# Side-chain replacements in an antibody Fv against a VRR-NUC domain-containing protein

Target, a VRR-NUC domain-containing protein: MQTRRKRSLSKKTEDITECSPGTGKPLPSEHEEQCAFVSSFRKAFPGVRIIAVPNGGWRDIRTAARLKAEGVCRGVPDLFIPEWGLWIEMKRQKGGAVSDAQKDWLEYLDGIGYGAVVCCGAAEAMNAVLAWREAVKDGCLSIRLG

Starting Fv: VH: QVQLQQSDAELVKPGASVKISCKASGYNFTYFYMHWVKQKPEQGLEWIGYILAYIDWTKYNEKFKGKATLTADKSSSTAYMQLNSLTSEDSAVYFCKMSALGYWGQGTTLTVSS VL: DIVMTQSQKFMSTSLGNRVSVTCKASQNIGNILAWFQQKPGQSPKTLIYSASNRASGVPDRFTGSGSGTDFTLTINNVQSEDLAEYFCQQLRNPPYTFGGGTKLEIK

Modelled complex:
């Protein structure tokens, strides 16, 4: 079970069968995918709240220490939909990797009753949300969120 | 409506292999964890492992490494568990379940008999 | 591996009574424990998650309590449909181990 280890440090990539061949333009960044998804989500589900969790980037030592003391954790999924109990880790359509810290968080969230999904691109995130909403609405997961 | 439909009961001989299926309907199951559990009447329940098919991620109970292999076929919306080198100790009911705390399939009875 | 122990294999009670099913973990699991109900001939169903949270559709007479290593499922006002086997499972660390089960009989 070896995923790609690097968070794209090696740009010389071996092609993985990807989500979308694309338009010949560079694929959107993870940031761009997250923005596109949040925009689409808000249009599709007015009034349902979605929040982003700040994931650390590189910081100087004093900034990193302050954020950690304030409770910022590595690997927390990027987005949370409180009403539906769904956590979403956003990735680019191709080349995104899931770190060990992210896997640990996703596994933990699953075990305490949340939805925990990885989505490679905004379209896939919308599909996962729709699947999760049907599952919760249908009572098939039998989890009461409080 | 989300349902998990498992394959029919199996009667197999020692040394053989079997592949138990779990067909998910009503949504694309590959975004979510699929767990597998073994149940024997006197020995209770054992967690076998999970698959998160969307990112090809599996985790196994060490006890079942080499015994069980978890796979998925996205086009048929079906998760699979293959059990190898069967012995009478593998006779049990096997469940798939959606997420750690979600729905369970109806179970597949495996009988390994000489 | 974390060993989950349900010391009572069988329990018998009457309608309307209160019954408590216990589960002990071999090490601290915080509150990351679930309770499942399995009625005769059926698949298990989640009753309680994170030690004390009722799953959707579970009657209020089912309550979970405990943390760390000692956990209890309490069934108040026992009803005939509560005839089942009850299992705990820790979801703290893989492998996600189950207790041995407690069969509840209704007189």
């Amino acid at each position: 079970m070896q995923t790609r280890r690097k968070r794209s440090l090696s740009k010389k990539t071996e092609d993985i069968t990807e989500c979308s061949p694309g338009t010949g333009k560079p694929l959107p960044s993870e940031h761009e995918e997250q923005c596109a998804f949040v925009s689409s989500f808000r249009k599709a589900f007015p009034g349902v709240r979605i929040i982003a969790v700040p994931n650390g980037g590189w910081r100087d030592i004093r900034t990193a220490a302050r954020l950690k003391a304030e409770g910022v954790c590595r690997g927390v999924p990027d987005l949370f939909i409180p009403e539906w109990g769904l956590w979403i880790e956003m990735k680019r359509q191709k080349g995104g990797a899931v770190s060990d810290a992210q896997k640990d968080w996703l596994e933990y969230l699953d075990g305490i009753g949340y939805g925990a999904v990885v989505c490679c691109g905004a379209a896939e995130a919308m599909n996962a949300v729709l699947a999760w909403r049907e599952a919760v609405k249908d009572g098939c997961l039998s989890i009461r969120l409080g | 409506q989300v349902q998990l439909q498992q394959s029919d009961a199996e009667l197999v001989k020692p040394g053989a292999s079997v592949k138990i299926s779990c067909k998910a309907s009503g949504y694309n199951f590959t975004y979510f964890y699929m767990h597998w559990v073994k149940q024997k009447p006197e020995q209770g329940l054992e967690w076998i492992g999970y698959i998160l098919a969307y990112i090809d991620w599996t985790k196994y109970n060490e006890k079942f490494k080499g015994k069980a292999t978890l796979t998925a076929d996205k086009s048929s919306s079906t998760a699979y568990m293959q059990l190898n080198s069967l012995t009478s100790e593998d006779s049990a009911v096997y469940f798939c379940k959606m997420s750690a705390l979600g729905y369970w399939g109806q179970g597949t009875t495996l009988t390994v008999s000489s | 591996d974390i060993v989950m122990t349900q010391s009572q294999k069988f329990m018998s009670t009457s309608l309307g009574n209160r019954v408590s099913v216990t589960c002990k973990a071999s090490q601290n699991i915080g509150n990351i424990l679930a309770w499942f109900q399995q009625k005769p001939g059926q698949s298990p169903k989640t009753l309680i998650y994170s030690a004390s949270n009722r799953a959707s559709g579970v009657p209020d007479r089912f309550t979970g309590s405990g943390s760390g290593t000692d956990f209890t499922l309490t069934i108040n006002n026992v009803q005939s449909e509560d005839l089942a086997e009850y299992f705990c499972q820790q979801l703290r660390n893989p492998p996600y181990t189950f207790g041995g089960g407690t069969k509840l009989e209704i007189k």

Antibody residues carry the prefix H: (heavy) or L: (light), and target residues carry none. Numbering is sequential along each chain, not by an antibody scheme.

The site spans a helix bearing L106, E107 and D110, a strand from A116 to C120, a helix from E124 to A135, and a loop from G139 to R144. The heavy chain reaches all four, while the light chain meets the first helix and the loop. All structures and outcomes here come from computation, not from binding measurements.

Each mutant is compared with the baseline, the best design so far, which is initially the starting Fv.

## H:Y33T+H:W57D+H:S99G+H:L101V

This mutant is predicted to bind far worse and is discarded. In the baseline, H:Y33 lies against L106 and D110, H:W57 against K103, and H:L101 against I112 and I143, while H:S99 makes little contact. The mutant cannot be placed reliably on the target, so its contacts are unknown. Removing two aromatic rings is a plausible cause, but no replacement is isolated.

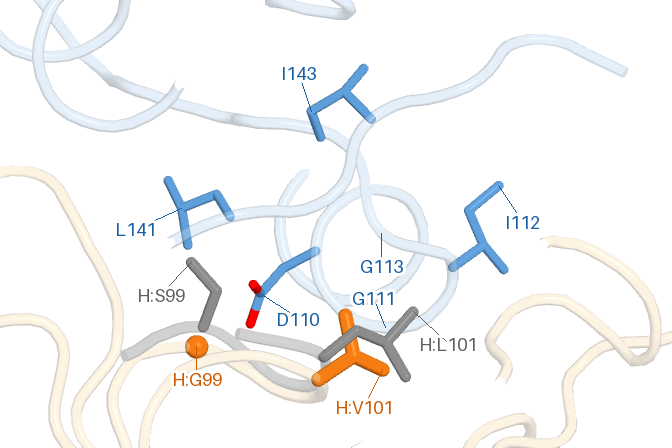
H:L101V and H:S99G near D110, I112, L141 and I143, with old side chains gray, new ones orange and target residues blue. In every panel, a dashed line is a polar contact in that particular model; a bond that most other predictions lack is treated as absent in the text.

## H:Y54E+L:A55Y

Predicted affinity increases with this pair, which enters the baseline. In CDR-L2, L:A55 touches only S142, whereas tyrosine also reaches L141 and hydrogen-bonds to the S142 backbone. In CDR-H2, H:E54 keeps the strand packing and the bond to the C120 backbone, but trades a hydrogen bond with E124 for a like-charge approach. Better loop coverage may outweigh that repulsion, although new CDR-H1 contacts with L130, A131 and A135 could also contribute.

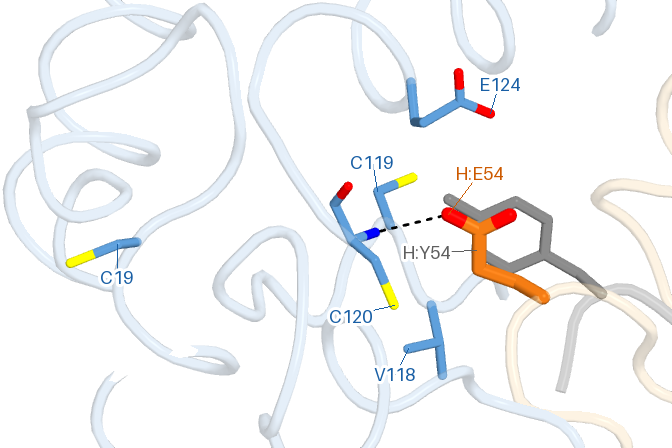
H:Y54E beside V118, C119, C120 and E124.

## H:Y33F+H:S99N+H:L101A+L:N31S

The calculation favors this mutant, and all four replacements are carried forward. In CDR-H1, H:F33 loses the tyrosine's bond to the E107 backbone but still covers L106, D110 and A116, suggesting that the ring matters more than the hydroxyl. In CDR-H3, H:N99 rests on L141, which serine only grazes. H:A101 gives up contact with I112, whose backbone now bonds to L:S50. Neither residue at L:31 engages the target steadily. The gain cannot be assigned to one change.

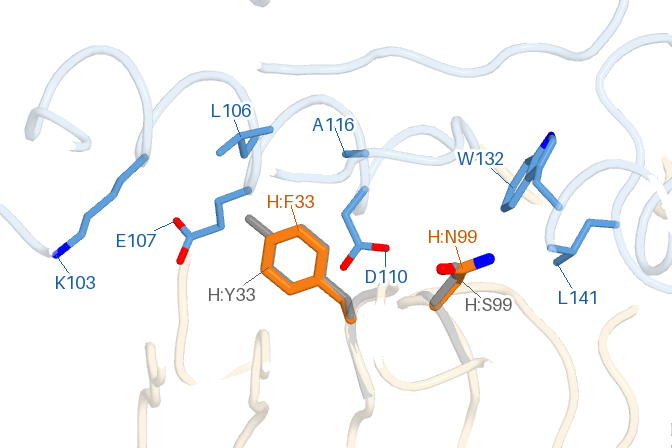
H:Y33F and H:S99N with L106, E107, D110, A116 and L141.

## H:F33S+H:E54Y+H:N99R+L:G30D

This combination is expected to be a much weaker binder, so the baseline stands. H:S33 abandons L106 and A116 and scarcely reaches D110. H:R99 exchanges L141 for a salt bridge with D110, a bond to the Y114 backbone and contact with W132. H:Y54 keeps the strand contacts, and L:D30 stays off the target. The binding pose shifts, perhaps because serine leaves a gap or arginine needs extra room.

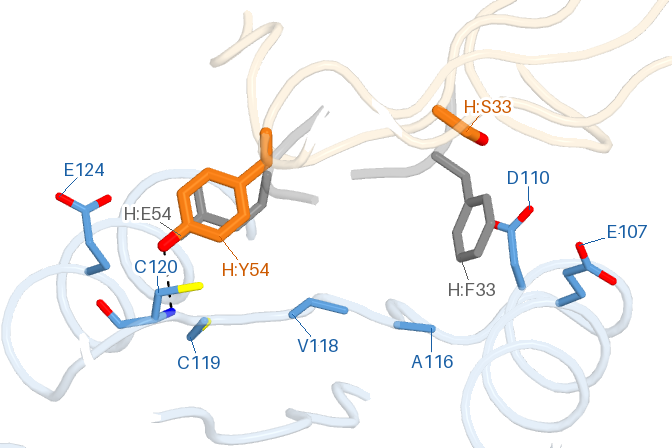
H:E54Y and H:F33S with D110, A116, V118, C120 and E124.

## H:Y27K+H:K59N+H:Y103I+L:N53W

Predicted affinity is about unchanged, and these replacements are not kept. H:K27 retains the tyrosine's contacts with A131 and E134, adds L130, and bonds to E134 through its own backbone. H:I103 adds L141 to the C140 contact, and L:W53 brushes R144 and L145. H:N59, however, reduces a salt bridge with E107 to a hydrogen bond. Gains and losses may cancel.

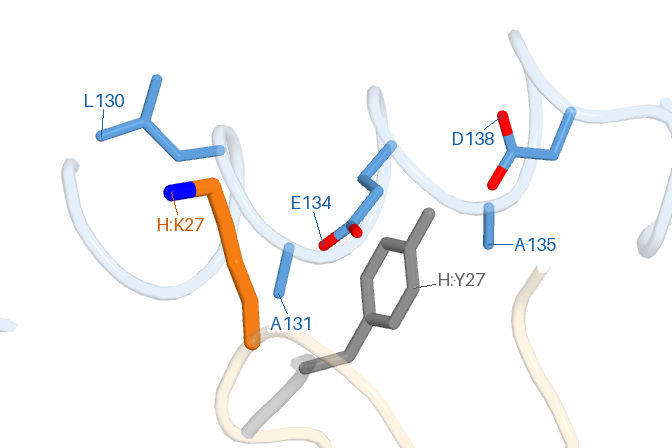
H:Y27K beside L130, A131 and E134.

## H:N28D+H:E54N

This pair is predicted to bind about as well as the baseline, which remains in place. H:N54 turns the like-charge approach to E124 into a hydrogen bond and bonds to the backbone of V118 instead of C120. Lost strand packing and a lost bond between H:Y31 and E124 may offset that relief. H:28 only skims A131 with either side chain.

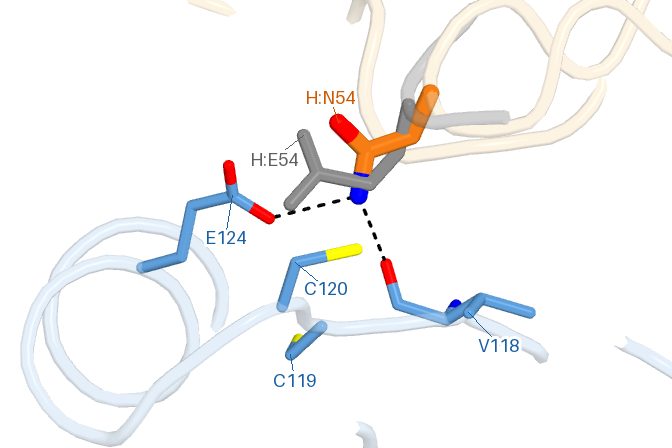
H:E54N beside V118, C120 and E124.

## H:Y27H+H:Y31V+L:Y55V+L:S56M

The calculation shows no clear preference for this mutant, and it is set aside. H:H27 keeps A131 and swaps E134 for L130. H:V31 loses hydrogen bonds to E124 and N127 but gains nonpolar contact with V117. L:V55 releases C140 and L141, and L:M56 loosens the contact with G139. The contacts do not explain why these losses cost so little.

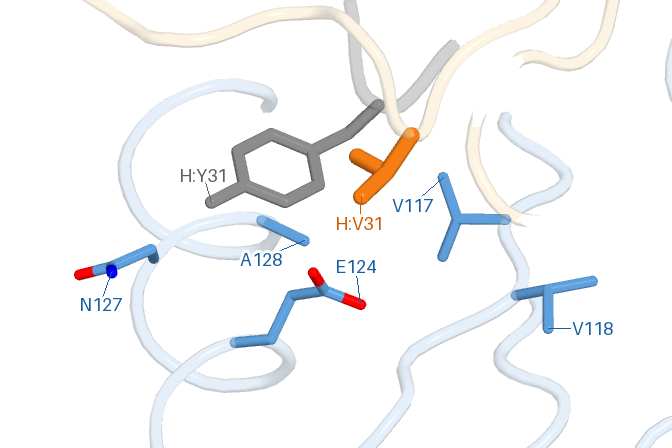
H:Y31V with V117, E124, N127 and A128.

## H:E54N+L:G30D

Predicted binding stays level with this pair, and the baseline is retained. H:N54 again exchanges strand packing for hydrogen bonds to E124 and the V118 backbone. L:D30, like the glycine it replaces, has no lasting target contact. The repeat suggests that asparagine and glutamate are roughly equivalent at H:54.

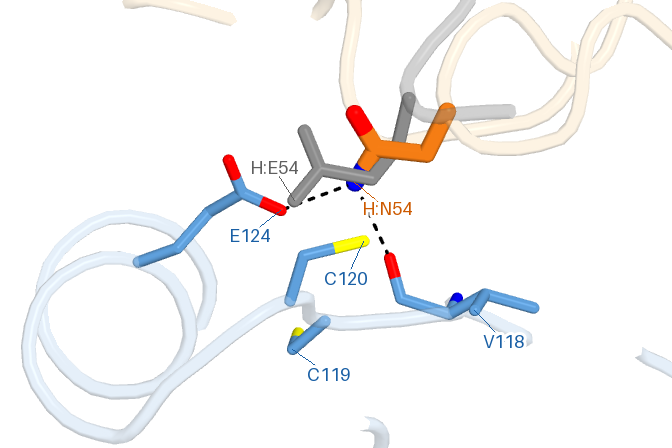
H:E54N near V118, C119, C120 and E124.

## H:F29L+H:M34I

These replacements are predicted to strengthen binding, and both join the baseline. Neither CDR-H1 position contacts the target steadily, before or after. Nearby, H:Y27 gains contact with A135, while H:Y31 stops packing against E124 but keeps its hydrogen bond. The branched side chains may adjust how the loop sits, though the contacts alone do not account for the gain.

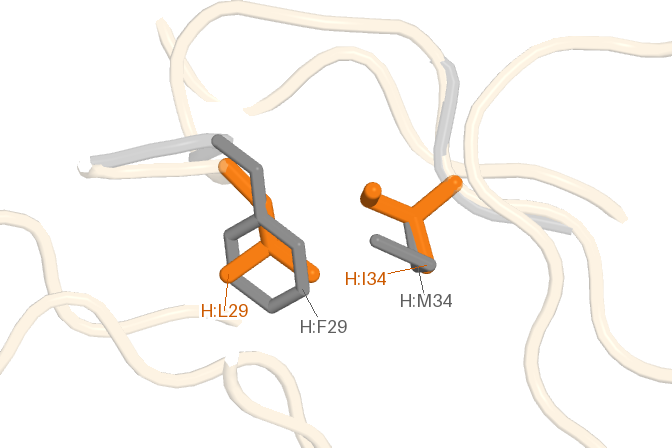
H:F29L and H:M34I, with no target residue near enough to draw.

## H:G26D+H:Y27F+H:F32G+H:Y103W

Predicted affinity decreases, and the mutant is dropped. H:F32 nestles among V117, A131 and W132, whereas glycine only grazes A116 and V117. H:F27 keeps A131 but loses E134 and A135, and H:D26 remains peripheral. H:W103 moves from C140 to W132 and A135. Uncovering the hydrophobic patch beneath H:F32 is a likely cost, although it is not tested alone.

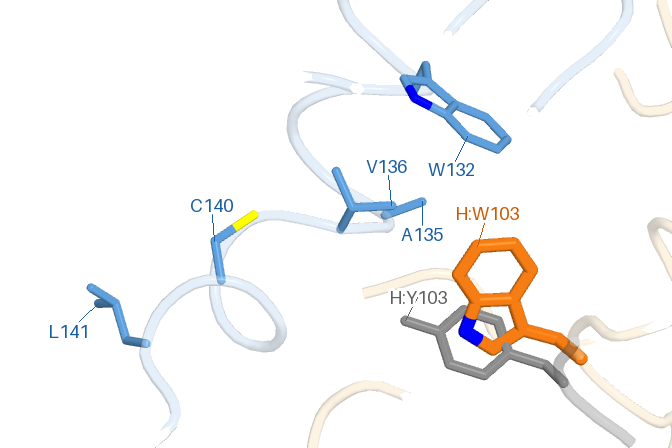
H:Y103W with W132, A135, C140 and L141.

## H:E54S+H:N99G

This mutant is expected to bind much like the baseline and is not adopted. H:S54 gives up packing against V118 and C120, moves its hydrogen bond from the C120 backbone to that of V118, and removes the charge near E124. H:N99 makes only marginal contacts in this baseline, so glycine probably forfeits little.

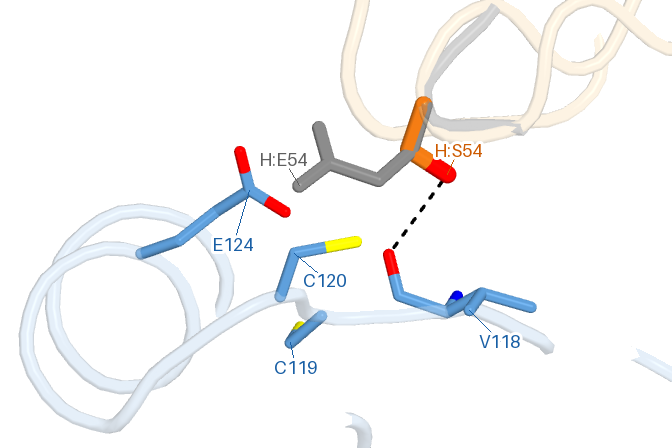
H:E54S beside V118, C120 and E124.

## H:Y31H+H:F33L+L:I32V+L:Y96F

This set is disfavored by the calculation, leaving the baseline unchanged. H:L33 keeps D110 but loses L106 and A116, and the shorter L:V32 loses Y108. H:H31 still bonds to E124 and adds strand contacts, while L:F96 meets E107 more fully than tyrosine does. Thinner packing along the L106–D110 helix may outweigh these additions.

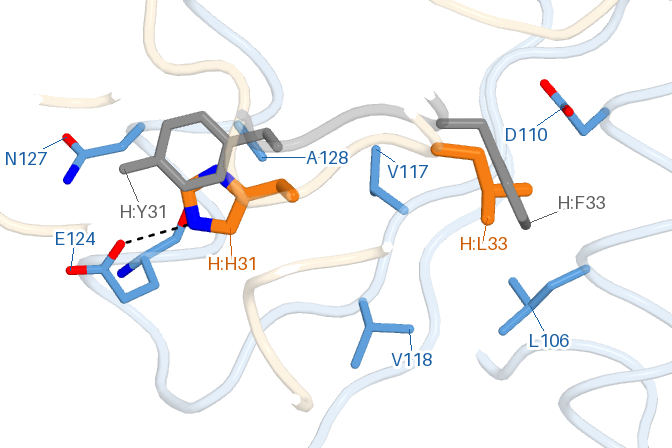
H:Y31H and H:F33L with L106, D110, V117 and E124.

## H:F32Y+H:N99S+H:A100L+L:Y55F

Together these replacements are predicted to weaken binding greatly, and none is kept. H:Y32 loses A131 and bonds to the A128 backbone. L:F55 keeps its loop packing but loses the bond to the C140 backbone. H:L100 preserves alanine's contacts with D110, and H:S99 remains marginal. Such modest changes do not explain so large a drop. A hydroxyl in the nonpolar patch at H:32, or crowding at H:100, may be responsible.

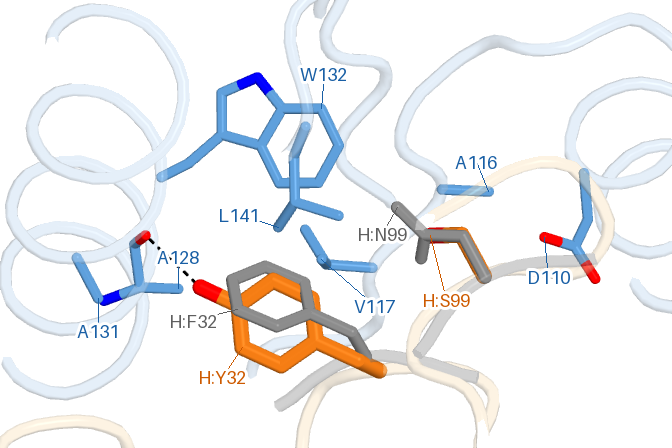
H:F32Y and H:N99S with D110, V117, A128, A131 and W132.

## H:N28D+H:E54D

The pair leaves predicted affinity about where it is, and the baseline holds. The shorter H:D54 loses the V118 and C120 contacts while remaining near the like charge of E124, and the salt bridge from H:K74 to E124 disappears. H:D28, like asparagine, hardly reaches A131. The strand contacts of H:54 therefore appear dispensable.

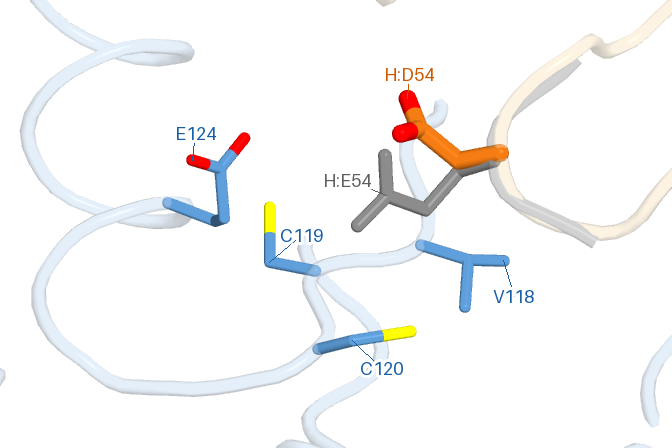
H:E54D beside V118, C120 and E124.

## The resulting design

The best design carries H:F29L+H:Y33F+H:M34I+H:Y54E+H:S99N+H:L101A+L:N31S+L:A55Y. It is predicted to bind far better than the starting Fv, and its interface is modelled with confidence.

Its sequence: VH: QVQLQQSDAELVKPGASVKISCKASGYNLTYFFIHWVKQKPEQGLEWIGYILAEIDWTKYNEKFKGKATLTADKSSSTAYMQLNSLTSEDSAVYFCKMNAAGYWGQGTTLTVSS VL: DIVMTQSQKFMSTSLGNRVSVTCKASQNIGSILAWFQQKPGQSPKTLIYSASNRYSGVPDRFTGSGSGTDFTLTINNVQSEDLAEYFCQQLRNPPYTFGGGTKLEIK

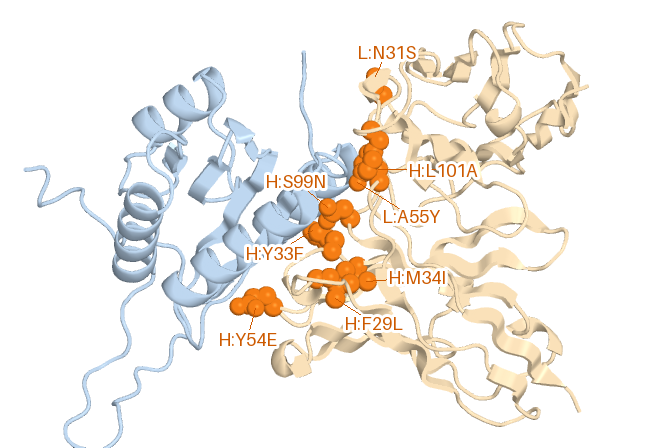
The whole complex, with the target pale blue, the Fv pale orange and side chains that differ from the start as orange spheres.

## What the predictions favor

The predictions favor phenylalanine at H:32, against V117, A131 and W132, and at H:33, against L106, D110 and A116. Every mutant that removes either ring fares worse, though always alongside other replacements. The target's acidic residues are met by hydrogen-bond donors and positive charges: H:H35 and the H:A100 backbone at D110, H:Y50 and H:K59 at E107, and H:Y31 and H:K74 at E124. Several of these positions are never varied, so their importance is inferred.

Around this core, the favored design places L:I32 on Y108 and I112, L:Y55 on C140 and L141, and branched aliphatic side chains at H:29 and H:34. H:54 tolerates several polar or acidic residues.

The calculations argue against small or aliphatic residues at H:33 and glycine at H:32. Less certainly, they also argue against tyrosine at H:32 and bulky side chains at H:99 or H:100. In these mutants, added hydrogen bonds and salt bridges do not make up for losing either core ring.